A tyrosine on one of the target's helices is the landmark of this site, offering a ring to lean against and a hydroxyl for hydrogen bonding. The same surface includes a tryptophan, a pair of aspartates and, on the neighbouring strands, a phenylalanine. The target is a bacterial thioesterase-like protein, and its partner is a helical minibinder of 76 residues. All the structures and binding outcomes here come from computation, and none has been measured.

Target sequence: MSAGIAAPFDAYRDRVRAEWIDHNGHMNMGYYLVVFDWATDEFWRWIGLDDAHRRARRVTTFCLEAHVTYHREVREGDPLRFRTRLLAHDEKRVHFFHEMVHAEQAYLAATNEVLSLHVSQETRRGAPMAPEVLARLARIQAAHDALPRPAQVGRTMGLGAGPTTR

Starting binder: MRRLIGLFFSFLTEEEQEELERAFEEGTPEEFERLAERLFEEAERAGKDPGKIKAAKDLFGVLLKQKEAQDFLANN

A model of the two together, with the target as the first chain:
């Protein structure tokens, strides 16, 4: 049953703190990495890959690829709302997308597109997620497939020159 | 990496920042963690800015995850 599945997942909220701000009054670039990592941790917990599960099954997740896009600055005291949607998954990999939004003014501040691998710490290789996690991912995927695809997903960086192929 | 260390670990000397970067790039995750913990303890004892130390600890958590992932995958 997909009833009650948040679409997108939006439970993680925070507020820009003084220590996140650099000497110019801008949010420190490194803190974008930190808050997106915290949003990812909340997403893992929500899909069933929490600390207890990871310890019991001796599993972890590793980020294979991450792409951050900066759109608009935030200032000390600004309330933040994070929205996370599942883009795709298979037995071992999870492709997801975070939006960092100013919670009161409703503007998009930054995005983070992530591809992660589920890994067995016993074998040191990619490994299928547990059946209960896969079942939950399937329900989440069905709910999130109805969301519009974000414009930032799948972009390559560049000045209009693509990588050489052949 | 050097930019992030300079931003977050400004309370460290340049030599300490270089040592930390080297531990990230060349050491094990355990060596990187031990060095960082020692530097945090010394900074606290020396009365360095608690907000800056907190920020550095937050980034360190992300960097340690990255280091663990890189080291784990590279050894397969």
């Amino acid at each position: 049953m997909s009833a009650g599945i948040a679409a997108p997942f939006d439970a993680y909220r925070d507020r820009v703190r003084a220590e996140w701000i650099d000497h110019n009054g801008h949010m420190n670039m490194g803190y974008y990495l930190v808050v997106f990592d915290w949003a990812t941790d909340e997403f893992w917990r929500w899909i069933g890959l929490d600390d207890a599960h990871r310890r019991a099954r001796r599993v972890t997740t590793f980020c294979l690829e991450a792409h951050v896009t900066y759109h608009r600055e935030v200032r000390e005291g600004d309330p933040l709302r994070f929205r996370t949607r599942l883009l795709a998954h298979d037995e071992k990999r999870v492709h997801f997308f975070h939006e960092m939004v100013h919670a009161e003014q409703a503007y998009l501040a930054a995005t983070n597109e992530v591809l992660s691998l589920h890994v067995s710490q016993e074998t040191r290789r990619g490994a299928p997620m547990a059946p209960e996690v896969l079942a939950r991912l399937a329900r989440i995927q069905a709910a999130h497939d109805a969301l519009p695809r974000p414009a930032q997903v799948g972009r390559t960086m560049g000045l209009g020159a693509g990588p050489t192929t052949r | 990496m050097r930019r992030l260390i300079g931003l977050f670990f400004s309370f460290l000397t340049e030599e300490e920042q270089e040592e930390l970067e080297r531990a990230f790039e060349e050491g094990t995750p355990e060596e990187f963690e031990r060095l960082a913990e020692r530097l945090f303890e010394e900074a606290e004892r020396a009365g360095k800015d608690p907000g800056k130390i907190k920020a550095a600890k937050d980034l360190f958590g992300v960097l340690l995850k990255q280091k663990e992932a890189q080291d784990f995958l590279a050894n397969n």

In the starting model, binder helix 4 runs across the site: A55 and D58 meet target Y31, V62 rests on target V34 and D37, K65 pairs with target D37 and D41, and A69 and F72 reach target F62. Helix 1 adds L7 and F8 beside target N28. This design is the first running best, and every edit is to the binder.

Q: What happens when K54F replaces a lysine in helix 4 with an aromatic ring?

A: The variant underperforms the start in silico and is dropped. K54 sits near the like charge of target R17. Phenylalanine removes that pairing but finds no lasting contact, so relieving an apparent repulsion seems insufficient here.

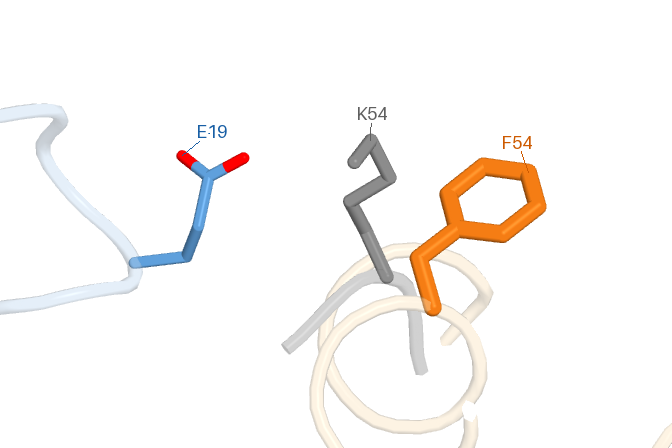
K54F near target E19, with the old side chain gray, the new one orange and the target blue. Throughout, dashed lines are the polar contacts of just the one model drawn; some don't hold up in repeat predictions, and the text doesn't count them.

Q: How do L7H in helix 1 and A55F and A69T in helix 4 fare together?

A: They are predicted to be harmful, and the start stays. H7 only grazes target N28, where leucine was packed. F55 and T69 still meet target Y31 and F62 respectively, but binder D58 loses its packing against Y31. The new ring may crowd it, though no single edit can be blamed.

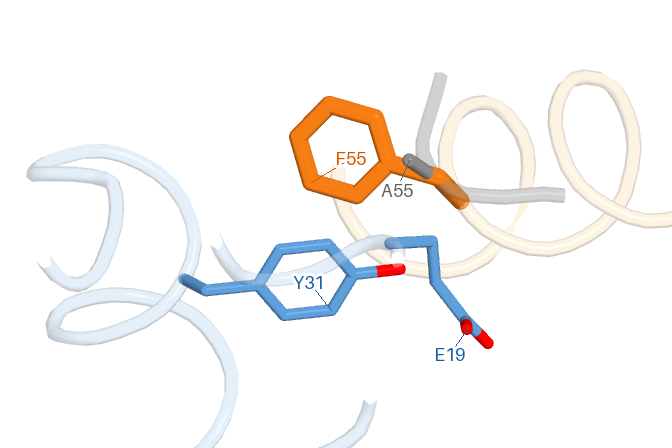
A55F with target E19 and Y31.

Q: What about A55N, K65Y and F72P, spread along helix 4?

A: This variant underperforms by a wide margin in silico and is discarded. It has no reliable placement, so its contacts are unknown. The old residues touched target Y31, the aspartates and the strands. Losing the lysine's charge or trading a large ring for a helix-breaking proline could each contribute.

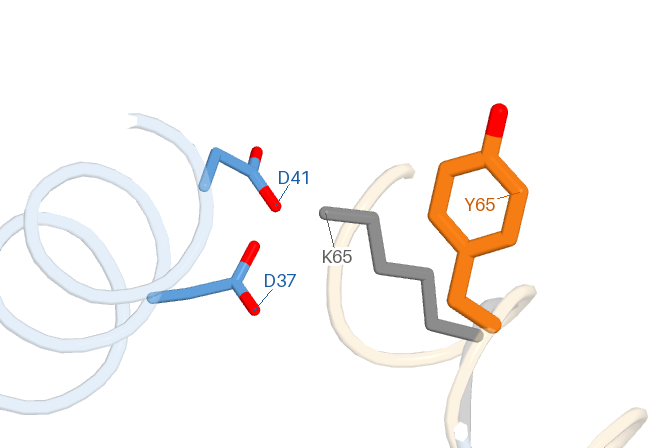
K65Y laid onto the earlier design's pose, with target D37 and D41.

Q: Suppose L59R, also in helix 4, is the only edit. What follows?

A: It is predicted to be very harmful and is not kept. L59 just brushes target G30 and V34, yet with arginine the model cannot settle on a binding position. A long, charged side chain probably fits poorly beside that nonpolar patch.

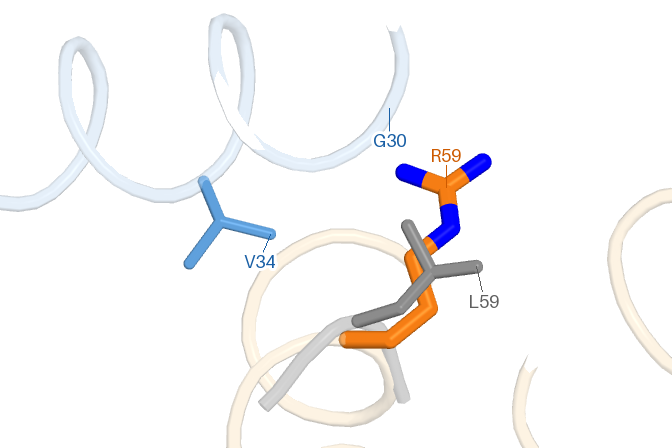
L59R with target G30 and V34.

Q: What does E68P do, further along the same helix?

A: It underperforms the start in silico and is set aside. P68 sits against target F62, which glutamate only skimmed, but binder F72 comes away from target F62 and V119. Proline may distort the helix enough to displace that ring.

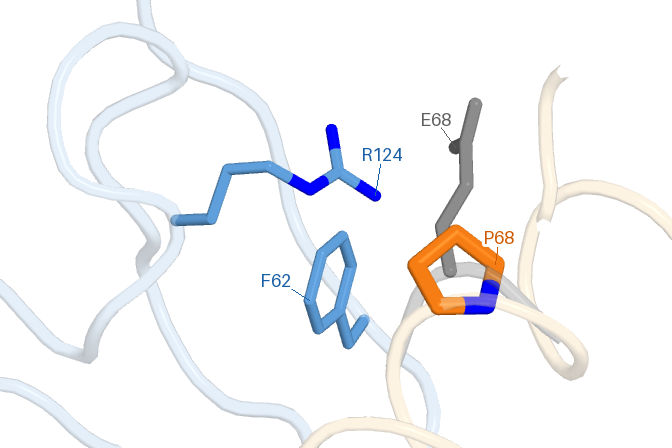
E68P with target F62 and R124, the old binder laid onto the new pose.

Q: D58E, L59V and K65R each keep their chemical class. How does the set do?

A: The prediction is that it does great harm, so the start remains. Previously, D58 hydrogen-bonded to target Y31, L59 lay near target V34, and K65 bridged the aspartates. The variant has no trustworthy pose to compare. Side-chain length and shape appear to matter, but the edits' effects cannot be separated.

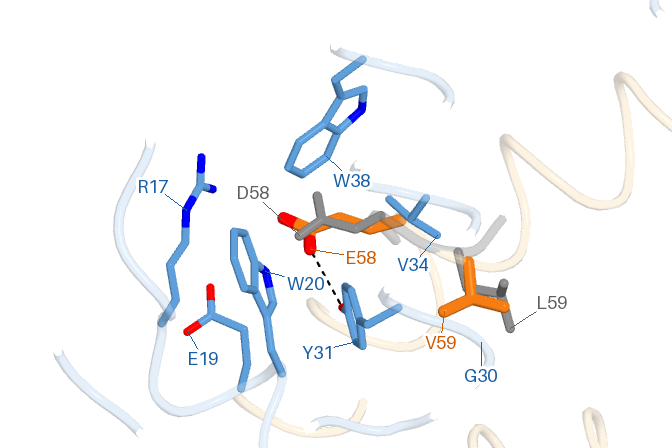
D58E and L59V amid target residues including R17, Y31, V34 and W38.

Q: What comes of L7D, which puts an acid in helix 1?

A: It far outperforms the start in silico and becomes the running best. Leucine lay against target N28, while aspartate makes only glancing contact, so the contacts do not explain the gain. A short polar group may simply suit the surroundings of that asparagine better.

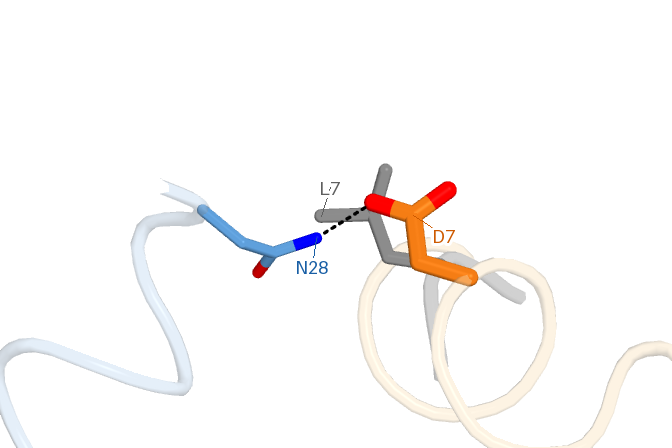
L7D beside target N28.

Q: With D7 in place, what is the effect of adding charges through F8E, V62K and A69E?

A: The trio is predicted to be very harmful and is rejected. No dependable pose emerges. F8 had covered target N28, G30 and Y31, V62 had met target L33, V34 and D37, and A69 had touched target F62. Burying charge at such places is probably costly, though the share of each edit is unknown.

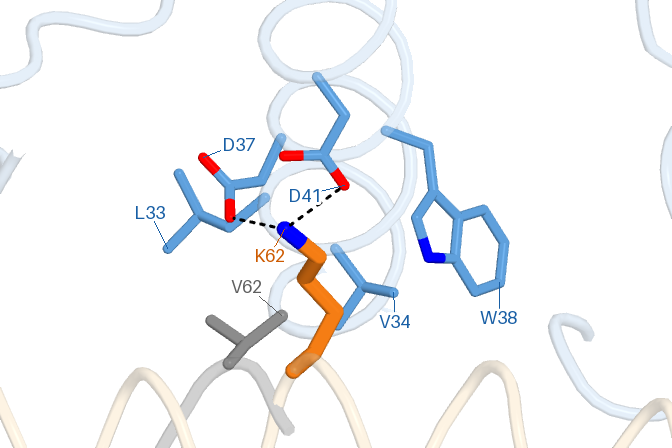
V62K with target L33, V34, D37, W38 and D41.

Q: How does the design respond to the extra hydroxyl of A69S?

A: The edit is predicted to be harmless but brings no gain, so alanine stays. Serine keeps the contact with target F62 and hydrogen-bonds to the backbone of target C63. Meanwhile binder N76 loses its bond to the backbone of target R124, and the changes may cancel.

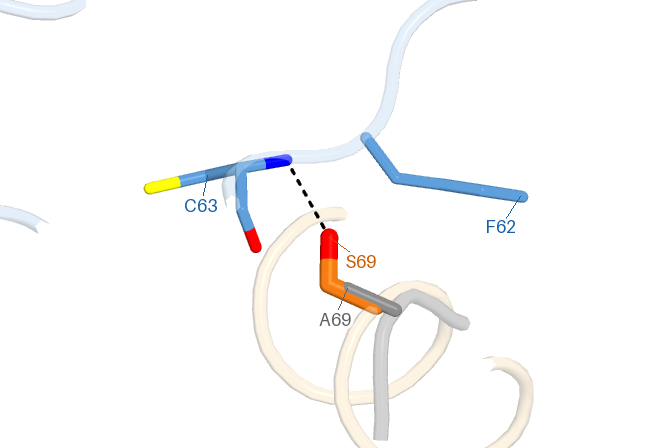
A69S with target F62 and C63.

Q: Where do A55Q, A56G and D58E, clustered early in helix 4, take the design?

A: The variant outperforms the running best in silico, and all three edits carry forward. Where alanine simply leaned on target Y31, Q55 also hydrogen-bonds to it and to the backbone of target E19. E58 gives up packing against Y31 but retains the hydrogen bond, along with contact to target V34 and W38. Position 56 has no stable target contact either way. The added polar bonds are a plausible cause, but no edit is tested alone.

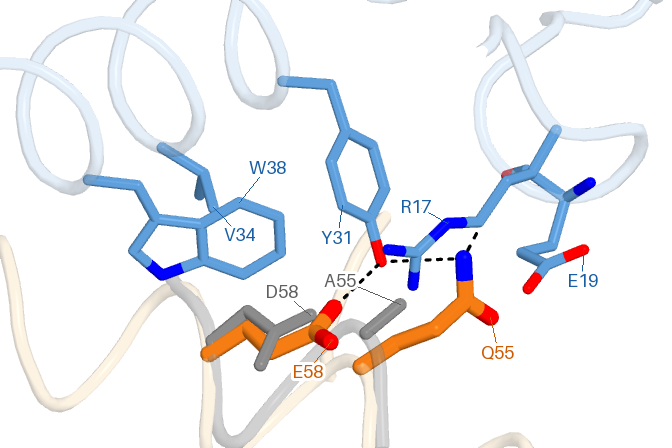
D58E and A55Q with target R17, E19, Y31, V34 and W38.

Q: What if G61P swaps a flexible residue in helix 4 for a rigid one?

A: This is predicted to be helpful, and it joins the running best. Glycine had no consistent contact, and proline lightly touches target D37. Binder L59 now takes over target V34 from binder E58 and V62. The benefit may come from a small change in how the helix sits.

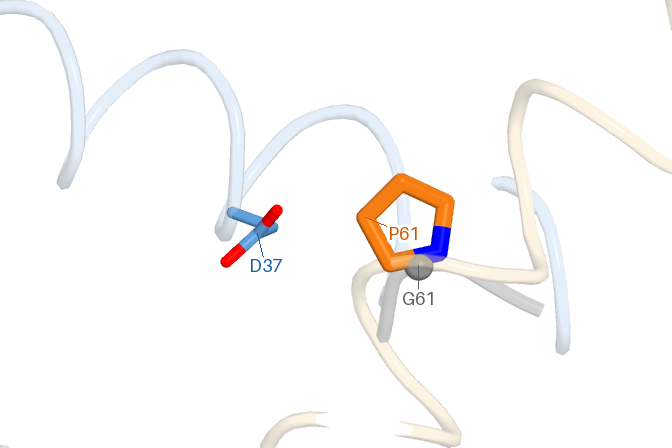
G61P beside target D37.

Q: How does Q55Y, an amide exchanged for a phenol, compare?

A: It underperforms heavily in silico, and glutamine is retained. Tyrosine lies against target E19 and Y31 but loses glutamine's hydrogen bonds to them. This suggests that bulk cannot replace well-placed polar groups here.

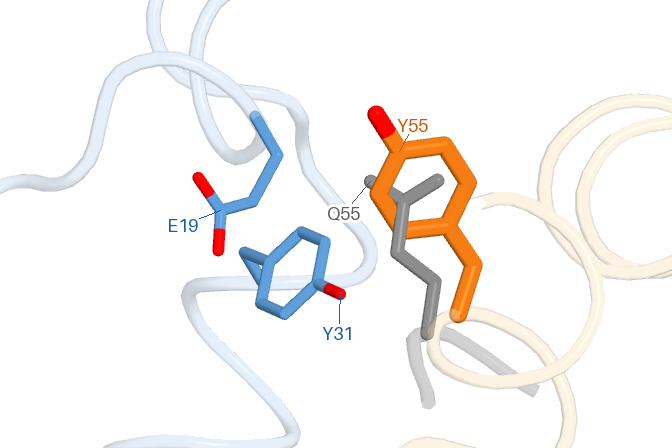
Q55Y with target E19 and Y31.

Q: What results from the charge reversal K52E in helix 4?

A: The model predicts harm, so lysine stays. Neither side chain holds a contact with the target, leaving the result unexplained by the interface. An effect on the helix itself or on longer-range electrostatics is possible.

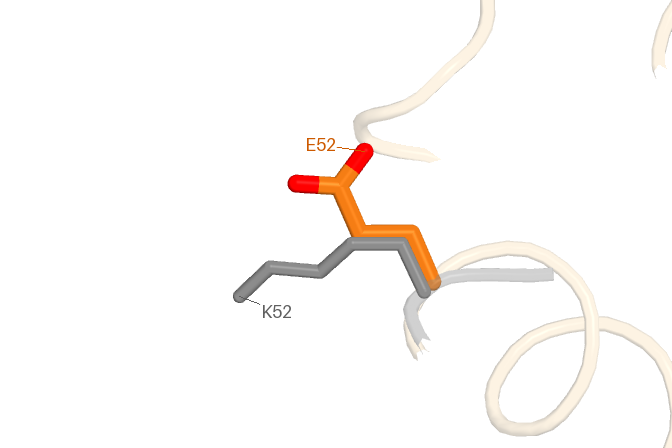
K52E, with no target residue near enough to be drawn.

Q: And if A69G removes a methyl group?

A: The variant performs about level with the running best in silico and is not adopted. Alanine's packing on target F62 gives way to faint contact with target F62, C63 and L64. Binder E58 and L73 gain packing on target V34 and L64 respectively, while binder K65 and F72 lose theirs on target D37 and V119. These shifts appear to balance.

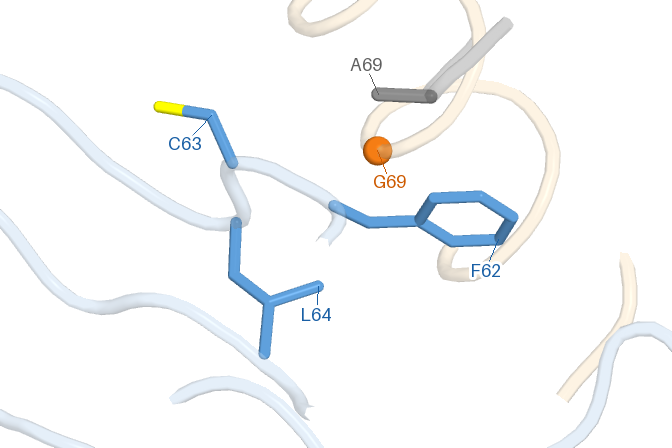
A69G with target F62, C63 and L64.

Q: How does V62Q, in the middle of helix 4, turn out?

A: It is predicted to be very harmful, and valine remains. Valine sits against target L33 and D37, whereas glutamine keeps only D37. The likely cost is the lost hydrophobic contact with the target's leucine.

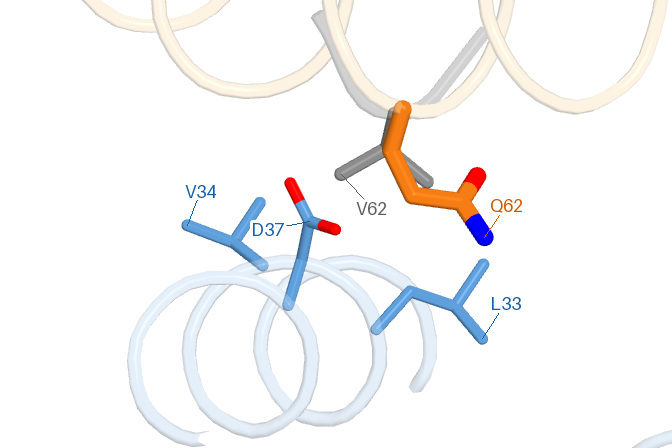
V62Q with target L33, V34 and D37.

Q: What does P61Y do in place of the proline?

A: It underperforms the running best in silico, so proline is kept. Tyrosine loses the light touch on target D37 and finds no steady partner. Target V34 passes from binder L59 back to E58 and V62, and binder L73 meets target L64. The reversal at V34 supports the idea that proline acts through the seating of the helix.

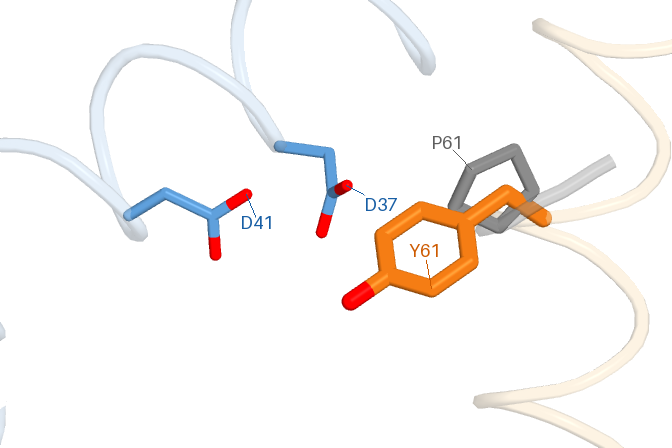
P61Y with target D37 and D41.

The overall best design carries L7D, A55Q, A56G, D58E and G61P. It far outperforms the start in silico, and its interface is predicted with confidence.

Final binder: MRRLIGDFFSFLTEEEQEELERAFEEGTPEEFERLAERLFEEAERAGKDPGKIKQGKELFPVLLKQKEAQDFLANN

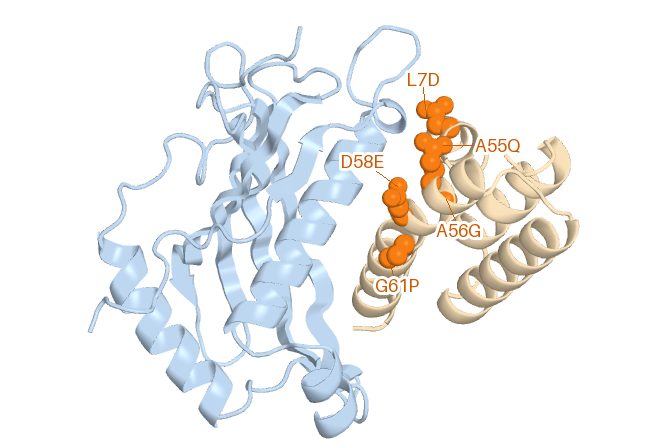
The final complex, with the target pale blue, the binder pale orange and side chains that differ from the start as orange spheres.

Around target Y31, the predictions favor polar side chains with reach. Binder Q55 bonds to that tyrosine and the target E19 backbone, while binder E58 bonds to it and forms a salt bridge with target R17. From helix 1 they favor aspartate at 7, which hydrogen-bonds to target N28 in the final model, next to the packed ring of F8.

Along helix 4, the favored design has hydrophobic L59 and V62 against target V34 and L33, proline at 61, and K65 paired with target D37 and D41. A small residue at 69 faces target F62, the ring of F72 spreads over the target's strands, and D71 pairs with target R124. The predictions argue against aromatic replacements at 54, 55 and 61, long polar or charged side chains at 59 and 62, glutamate at 52 and proline at 68.